Substitutions in an antibody Fv against an ATP synthase subunit domain

The target is the ATP synthase F1 complex delta/epsilon subunit N-terminal domain-containing protein from unclassified Candidatus Omnitrophota.

Target sequence (residues cited without a prefix): MPIINIISIHKVIYKGRAESIILPGDTGVFEVMAFHKNIMSRLLRGNIEVDGTHFPIARGVVKVEGNTVTAVVEEE

Starting Fv (heavy chain H: and light chain L:, each numbered sequentially): VH: EVKLVESGGGLVKPGGSLKLSCAASGFTFSDYYMSWVRQTPEKRLEWVATIFRRGKTIYSLDSVKGRFTFFRDNARNTLYLQMSSLRSEDTAMYFCSRANVIHSLEYWGQGTLVTVSS VL: DVLMTQTPLSLPVGLGDQASISCRSSQSLDEDDGIYSVEWYLQKPGQSPKLLIYKISDRFSGVPDRFSGSGSGTDFTLKISRVEAEDLGVYYCFQVGVYINTFGGGTKLEIK

This is the structural model for those sequences.
Amino acid sequence: MPIINIISIHKVIYKGRAESIILPGDTGVFEVMAFHKNIMSRLLRGNIEVDGTHFPIARGVVKVEGNTVTAVVEEE
Amino acid sequence: EVKLVESGGGLVKPGGSLKLSCAASGFTFSDYYMSWVRQTPEKRLEWVATIFRRGKTIYSLDSVKGRFTFFRDNARNTLYLQMSSLRSEDTAMYFCSRANVIHSLEYWGQGTLVTVSS
Amino acid sequence: DVLMTQTPLSLPVGLGDQASISCRSSQSLDEDDGIYSVEWYLQKPGQSPKLLIYKISDRFSGVPDRFSGSGSGTDFTLKISRVEAEDLGVYYCFQVGVYINTFGGGTKLEIK
């Protein structure tokens, strides 16, 4: 079960558990679930979608490492 | 309009069983987490469980694990709680509540009373 | 389990006064296995609880701006800037944790 951290330079936007995290990657929208490979990706303007809840961002980067998804973003 | 209606409460003896239902309407049920919360006679609130959108992931109090089974039927917009091996400390008003990632208990039903007494 | 210690247990106030309710968690927002968030709920007499504040300080839809939440670490506060009669009832803080969630013991807001 992934843990998602969405962080800006000012604050933690969201931290919690999720079954599905959909990210607006620079090579296309992609989904992180359990057993996802480790990756890093740039994030484009769009929404990080955590189990159906939208978090709008202007840009960012994401790292998937083990059970943890960490997105460092600029809010919309 | 969001509506949640619990049912199935009643009086049971210790060791007994009950099945609670929570009928949901006014929203797309399968898009939301659902939770059970109980309120004791002393008016203390206890979060009991959260069941994720697909019904596959469930977190619950340790004290109810192995005794309470939580499930949802997304086709029928209904949340269920099957209780067994009931104890006097399970006596409470049982509420269901709609949840999502950022609102843990955003809308609540009216509750259904479970009394466990000899 | 994370304990939420809520004070005071009873808070008599006059109408129009400011009220302040405190919650302390046994684990911190800053710890890896600590709490993720704090929420506040109001249960008016004869009613089900209702969400007031989520993510420590954000007001839920329809909640008046006289309600404000704040806090960090282990210490969290709900303030009501000008108490109205409709604000009476029992207030509960609620921690969102890694695996389990926990309510505080409640604070009864009443007119003196």
């Amino acid at each position: 079960m992934p843990i998602i951290n969405i962080i800006s330079i000012h604050k933690v936007i969201y931290k919690g558990r999720a079954e599905s995290i959909i990210l607006p990657g620079d090579t296309g929208v992609f989904e992180v679930m359990a057993f996802h490979k480790n990756i890093m990706s740039r994030l484009l303007r769009g929404n990080i979608e955590v189990d159906g809840t939208h978090f709008p961002i202007a840009r960012g980067v994401v790292k998937v490492e083990g059970n943890t998804v960490t997105a460092v973003v600029e809010e919309e | 309009e969001v509506k949640l209606v619990e049912s199935g409460g009643g009086l049971v003896k210790p060791g007994g069983s009950l099945k609670l239902s929570c009928a949901a309407s006014g929203f797309t049920f399968s898009d939301y987490y659902m939770s059970w919360v109980r309120q004791t006679p002393e008016k203390r609130l206890e979060w009991v469980a959260t069941i994720f959108r697909r019904g596959k992931t469930i977190y619950s109090l340790d004290s109810v694990k192995g005794r309470f089974t939580f499930f949802r039927d997304n086709a029928r917009n209904t949340l269920y709680l099957q209780m067994s091996s009931l104890r006097s400390e399970d006596t409470a008003m049982y509420f269901c509540s709609r949840a999502n990632v950022i609102h843990s208990l955003e809308y609540w039903g009216q509750g259904t009373l479970v009394t466990v007494s000899s | 389990d994370v304990l939420m210690t809520q004070t005071p247990l009873s808070l008599p106030v006059g109408l129009g006064d400011q009220a302040s309710i405190s919650c302390r968690s046994s684990q911190s927002l800053d710890e890896d296995d600590g709490i993720y968030s704090v929420e506040w709920y109001l249960q008016k007499p004869g009613q089900s609880p209702k969400l007031l504040i989520y993510k420590i300080s954000d007001r839920f839809s329809g909640v008046p701006d006289r309600f404000s939440g704040s806090g960090s670490g282990t210490d969290f506060t709900l303030k009501i800037s000008r108490v109205e009669a409709e604000d009476l009832g029992v207030y509960y803080c609620f921690q969102v944790g890694v695996y389990i969630n926990t309510f505080g013991g409640g604070t009864k807001l009443e007119i003196k």

All structures and effects on binding described here are computed estimates, and none has been tested by experiment.

Trial 1. What does H:R54K do in CDR-H2, where the arginine only grazes the target's E19 and M33? Prediction: By the model, the variant is about as likely to bind as the starting design, which remains the parent. The lysine still brushes E19. In this setting, a marginal contact seems to accept either positive side chain.

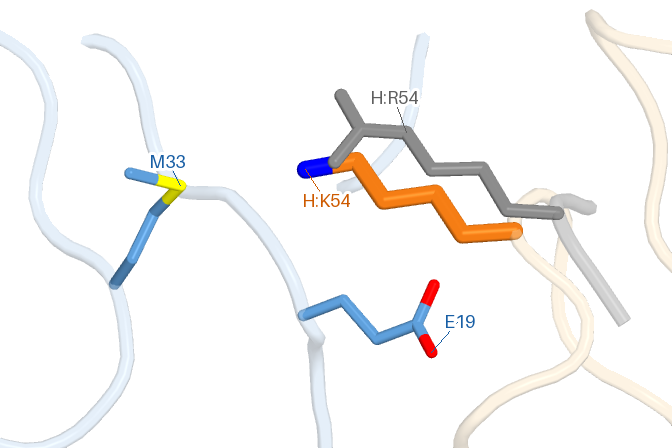
H:R54K near target E19 and M33, with the old side chain in gray, the new one in orange and target residues in blue. These views use one predicted model apiece and draw its polar contacts as dashes; some don't hold up in repeat predictions, and the text doesn't count them.

Trial 2. H:R53 packs against target D51, forms a salt bridge with it and hydrogen-bonds to its backbone, while H:Y59 packs against and hydrogen-bonds to R17. What follows from H:R53Y/H:Y59P in CDR-H2? Prediction: Binding becomes much less likely, and the parent stays. The model cannot place the variant reliably on the target. Tyrosine cannot supply the charge that pairs with D51, and proline may distort the binder's backbone, so either could be responsible.

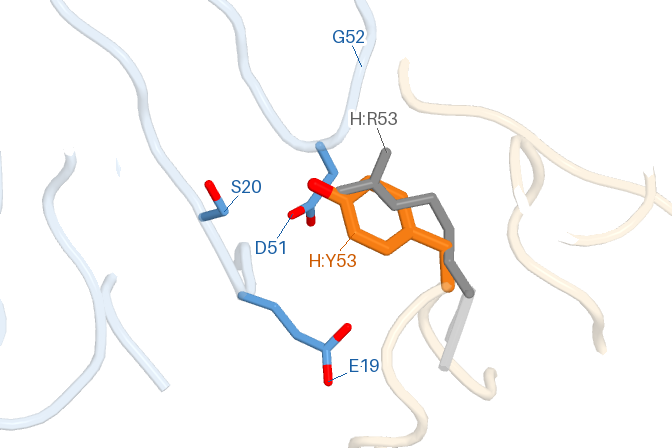
H:R53Y with target E19, S20, D51 and G52.

Trial 3. H:I58 in CDR-H2 has no lasting target contact, whereas H:V101 in CDR-H3 lies against the strand residues Y14, V50, T53 and F55. How does H:I58A/H:V101P fare? Prediction: The model rates this pair more likely to bind, and it becomes the parent. The alanine makes no steady contact, and the proline packs on Y14, V50 and T53. Elsewhere, H:R54 gains packing and a backbone hydrogen bond with E19, and L:V98 reaches K15. The H:T57 hydrogen bond to E19 is lost, as is packing of H:Y59 on R17 and L:Y36 on G16. Proline may stiffen the loop against this largely hydrophobic patch, though the two substitutions cannot be credited separately.

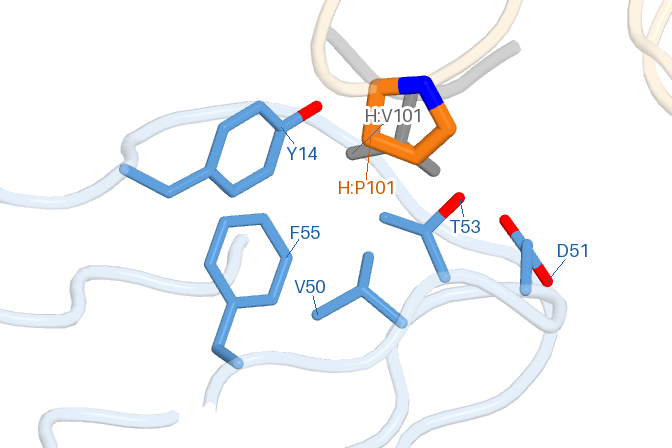
H:V101P with target Y14, V50, T53 and F55.

Trial 4. Now that H:R54 packs on E19 and makes a backbone hydrogen bond with it, what does H:R54K do? Prediction: This time the variant is much less likely to bind, by the model, and it is dropped. No dependable complex emerges. Lysine keeps the charge and the backbone atoms, so arginine's shape may matter once this position is closely engaged. A substitution that is neutral in one parent can be costly in another.

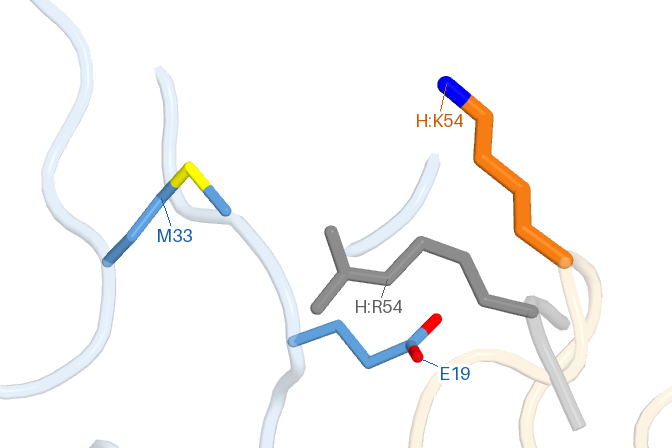
H:R54K with target E19 and M33.

Trial 5. H:F52 in CDR-H2 rests against M1, R17 and E19, and H:N100 in CDR-H3 just reaches T53. What happens with H:F52Y/H:N100F? Prediction: The modeled likelihood of binding falls sharply, leaving the parent in place. The variant has no well-defined position on the target. Both substitutions add bulk, so crowding by the new hydroxyl or the new ring is plausible, but there are no reliable contacts to settle it.

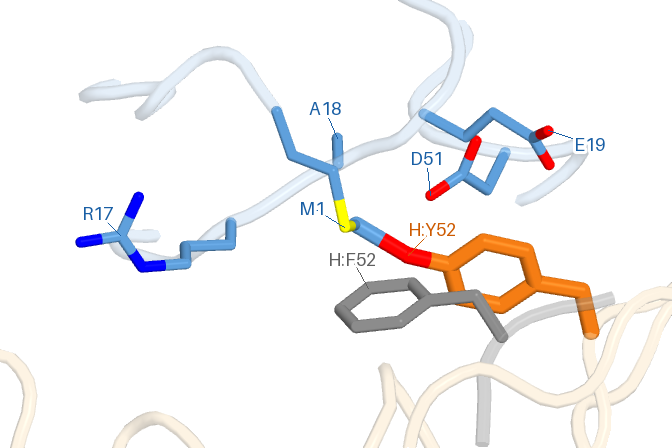
H:F52Y with target M1, R17, A18 and E19.

Trial 6. In the current parent, L:Y99 of CDR-L3 makes only a glancing contact with I3. What comes of L:Y99D? Prediction: Binding is more likely, by the model, and the aspartate is carried forward. It packs against R17 and forms a salt bridge with it. Because this substitution comes alone, the gain belongs to it, probably because a little-used ring gives way to a negative charge beside a positive target residue.

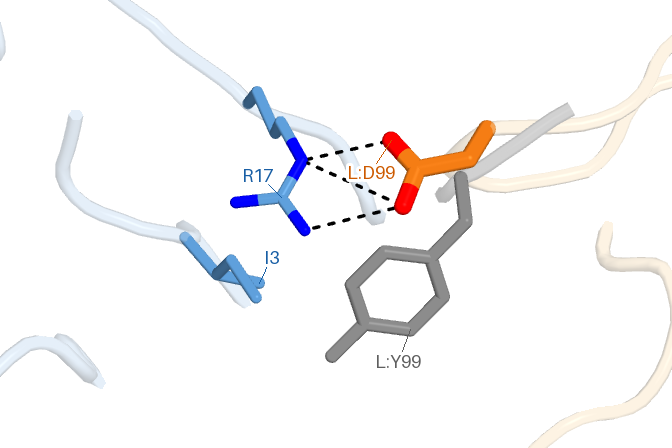
L:Y99D with target I3 and R17.

Trial 7. H:R53 holds D51 through packing, a salt bridge and a hydrogen bond to its backbone, and L:V98 in CDR-L3 packs on K15. How does H:R53K/L:V98W compare? Prediction: The model finds it far less likely to bind, so neither substitution is kept. Lysine retains the packing and hydrogen bond but loses the salt bridge. Tryptophan touches both I3 and K15, while its neighbor L:D99 stops packing on R17. Positive charge alone may not reproduce arginine's geometry at D51, although the bulky tryptophan could also account for the decline.

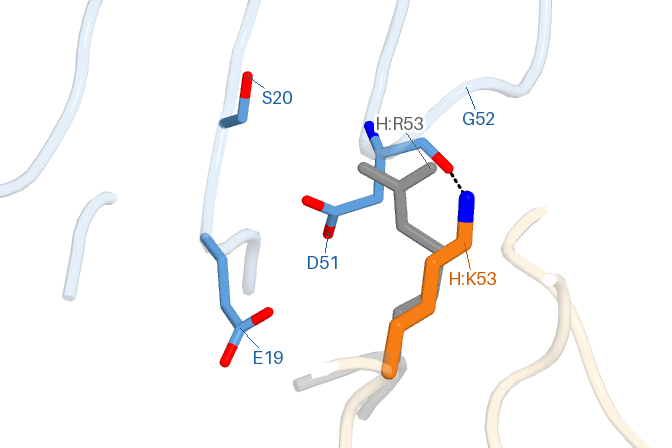
H:R53K with target E19, S20, D51 and G52.

Trial 8. L:Y36 in CDR-L1 lies against Y14 and K15, and L:K55 in CDR-L2 skims I13. What is the effect of L:Y36L/L:K55W? Prediction: This variant is much less likely to bind, by the model, and the parent stands. Leucine packs only on K15, and tryptophan merely brushes I13, Y14 and F55. The L:D32 backbone hydrogen bond to K15 disappears, along with packing of L:V98 on K15 and L:D99 on R17. One or both substitutions appear to unsettle the light chain along this target strand.

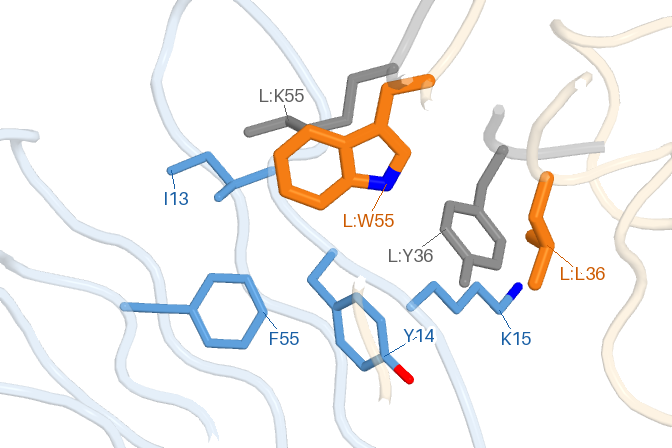
L:Y36L/L:K55W with target I13, Y14, K15 and F55.

Trial 9. With H:F52 against M1, R17 and E19, and L:Y36 against Y14 and K15, what does H:F52Y/L:Y36I bring? Prediction: The computed chance of binding drops steeply, and the pair is discarded. The model settles on no trustworthy arrangement of the complex. H:F52Y has now appeared in two such variants, which casts suspicion on its hydroxyl. It is never tested alone, however, and losing the ring at L:36 could also matter.

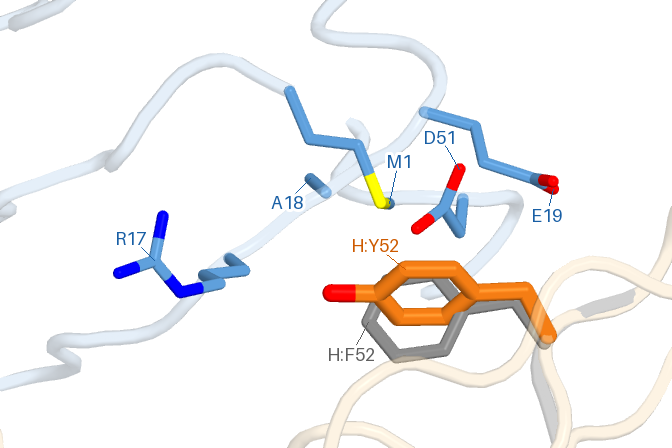
H:F52Y, laid onto the parent's pose, with target M1, R17, A18 and E19.

Trial 10. What if those same two rings, H:F52 beside M1, R17 and E19 and L:Y36 beside Y14 and K15, both become leucine in H:F52L/L:Y36L? Prediction: By the model, binding is far less likely, and the parent is unchanged. H:L52 packs on M1, A18 and E19 but misses R17. L:L36 has no stable contact, and L:D99 loses its packing on R17. Flat rings may suit the long side chains of R17 and K15 better than branched groups do, though the two effects are entangled.

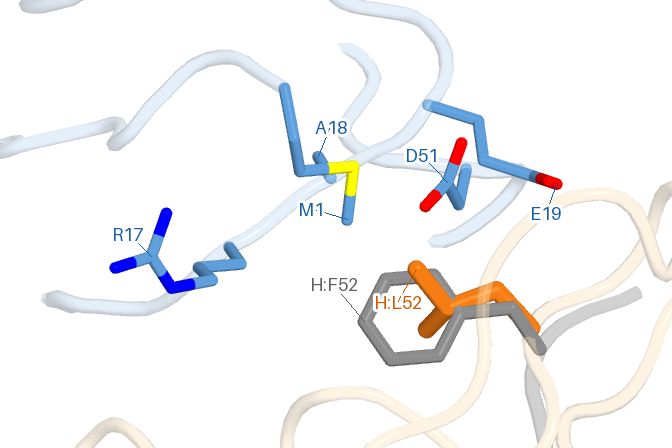
H:F52L with target M1, R17, A18 and E19.

Trial 11. H:P101 sits on Y14, V50, T53 and F55 in this parent. What does H:P101L do on that patch? Prediction: Leucine makes the Fv much less likely to bind, by the model, so proline stays. The same four target residues are contacted, but L:D99 no longer packs on R17. The local contacts do not explain the decline. Since valine and proline both fit here, leucine's longer reach or greater flexibility may shift the wider interface.

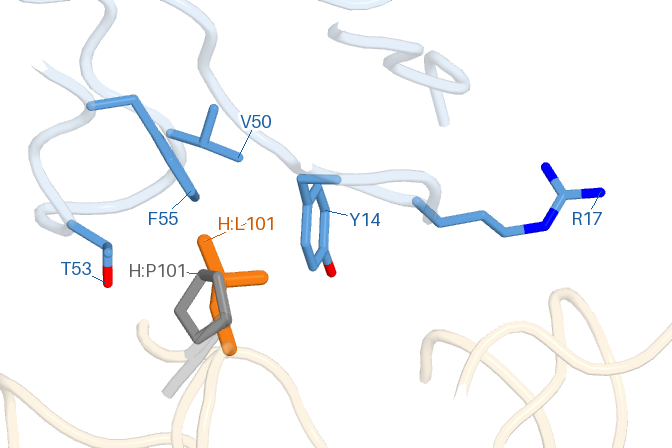
H:P101L with target Y14, V50, T53 and F55.

Trial 12. H:R54 engages E19 through packing and a backbone hydrogen bond, and H:I102 in CDR-H3 covers T53 and F55. Where does H:R54K/H:I102S lead? Prediction: The model judges binding far less likely, and both substitutions are set aside. The complex cannot be modeled with confidence. Serine gives up hydrophobic surface next to F55, but H:R54K alone was already costly in trial 4, so the serine's share is unknown.

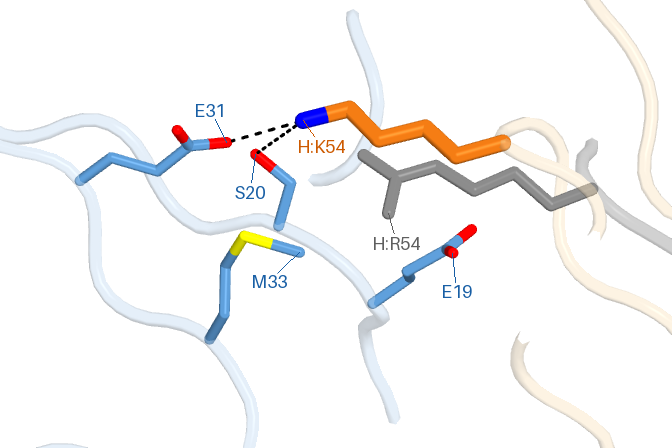
H:R54K with target E19, S20, E31 and M33.

Trial 13. H:T57 in CDR-H2 now has no persistent target contact, and H:N100 only grazes T53. What results from H:T57I/H:N100T? Prediction: The pair is more likely to bind, by the model, and becomes the parent. Isoleucine just reaches M1, and threonine still grazes T53. Nearby, H:G55 and H:K56 gain backbone hydrogen bonds with E19, and H:K56 packs on it, although L:D99 loses its packing on R17. The benefit may be indirect, with CDR-H2 settling around E19, and cannot be assigned to either substitution.

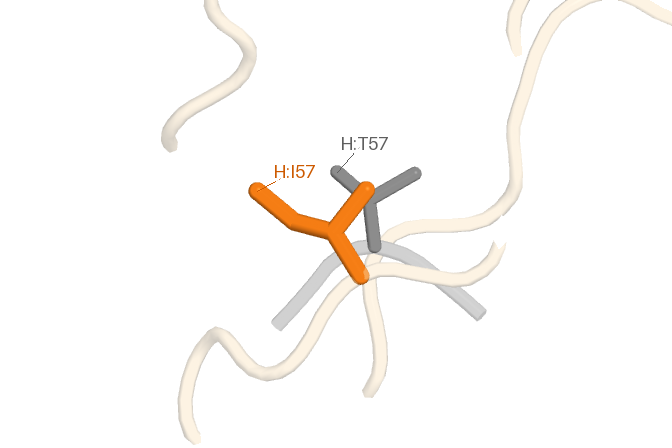
H:T57I, with no target residue close enough to be drawn.

Trial 14. L:Y36 packs on Y14 and K15. What happens when L:Y36F removes just its hydroxyl? Prediction: The modeled likelihood of binding is about the same, and the parent keeps its tyrosine. Phenylalanine packs on K15 but not Y14, suggesting that both the hydroxyl and the Y14 contact are dispensable. The ring may matter more, given the leucine and isoleucine variants, though each of those carried a second substitution.

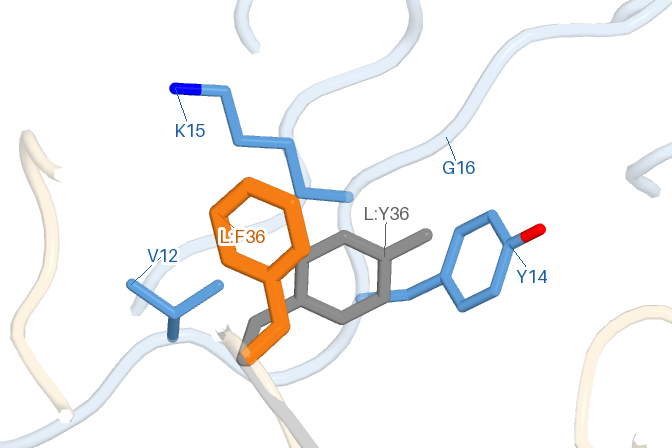
L:Y36F with target V12, Y14, K15 and G16.

Trial 15. In CDR-H2, H:K56 packs on M1 and E19 and makes a backbone hydrogen bond with E19, while H:Y59 no longer contacts the target consistently. How does H:K56R/H:Y59D fare? Prediction: The model makes binding more likely, and both substitutions are kept. Arginine preserves the packing on M1 and E19, and aspartate has no steady contact. The backbone hydrogen bonds from H:56 and H:G55 to E19 are lost, so the contacts do not explain the gain. Longer-range attraction between H:D59 and R17 is one untested possibility.

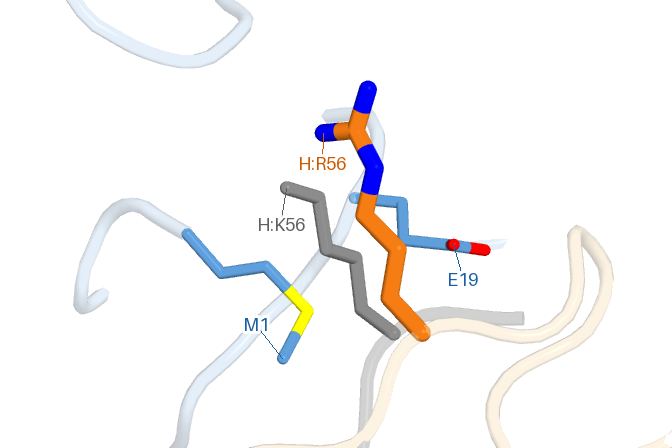
H:K56R with target M1 and E19.

The best design overall carries H:K56R/H:T57I/H:I58A/H:Y59D/H:N100T/H:V101P/L:Y99D. By the model, it is much more likely to bind than the starting Fv, and its interface is predicted with confidence.

Final sequence: VH: EVKLVESGGGLVKPGGSLKLSCAASGFTFSDYYMSWVRQTPEKRLEWVATIFRRGRIADSLDSVKGRFTFFRDNARNTLYLQMSSLRSEDTAMYFCSRATPIHSLEYWGQGTLVTVSS VL: DVLMTQTPLSLPVGLGDQASISCRSSQSLDEDDGIYSVEWYLQKPGQSPKLLIYKISDRFSGVPDRFSGSGSGTDFTLKISRVEAEDLGVYYCFQVGVDINTFGGGTKLEIK

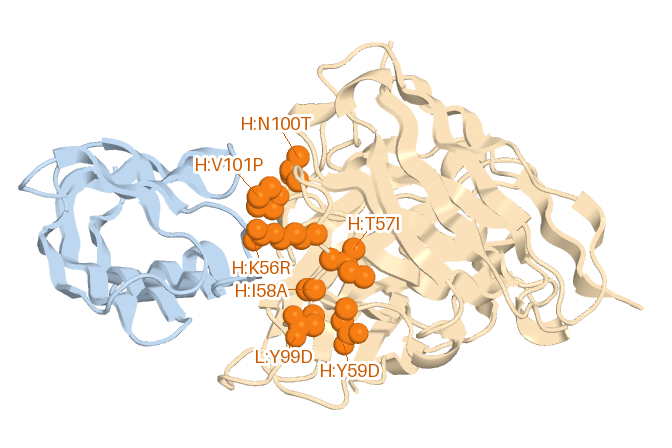
The final complex, with the target in pale blue, the binder in pale orange and side chains that differ from the start as orange spheres.

What does this target want from a binder? The predictions favor specific partners for three charged residues. Target D51 takes a salt bridge from arginine at H:53 and a hydrogen bond from H:Y33. Target E19 takes backbone hydrogen bonds from H:R53 and H:R54, with packing from H:F52, H:R54 and H:R56. Target R17 pairs with aspartate at L:99, the only gain traced to a single substitution, and also rests against H:F52 and H:A58.

Around these, the predictions favor a compact proline at H:101 on Y14, V50 and T53, a hydrophobic isoleucine at H:102 on F55, a small valine at L:98 beside I3, and tyrosine or phenylalanine at L:36 on K15. They argue most directly against leucine at H:101 and against lysine at H:54 once that position engages E19. Replacing H:F52 or H:R53, removing the ring at L:36, and adding large aromatics at H:100, L:55 or L:98 also look unfavorable, though that evidence comes only from paired substitutions.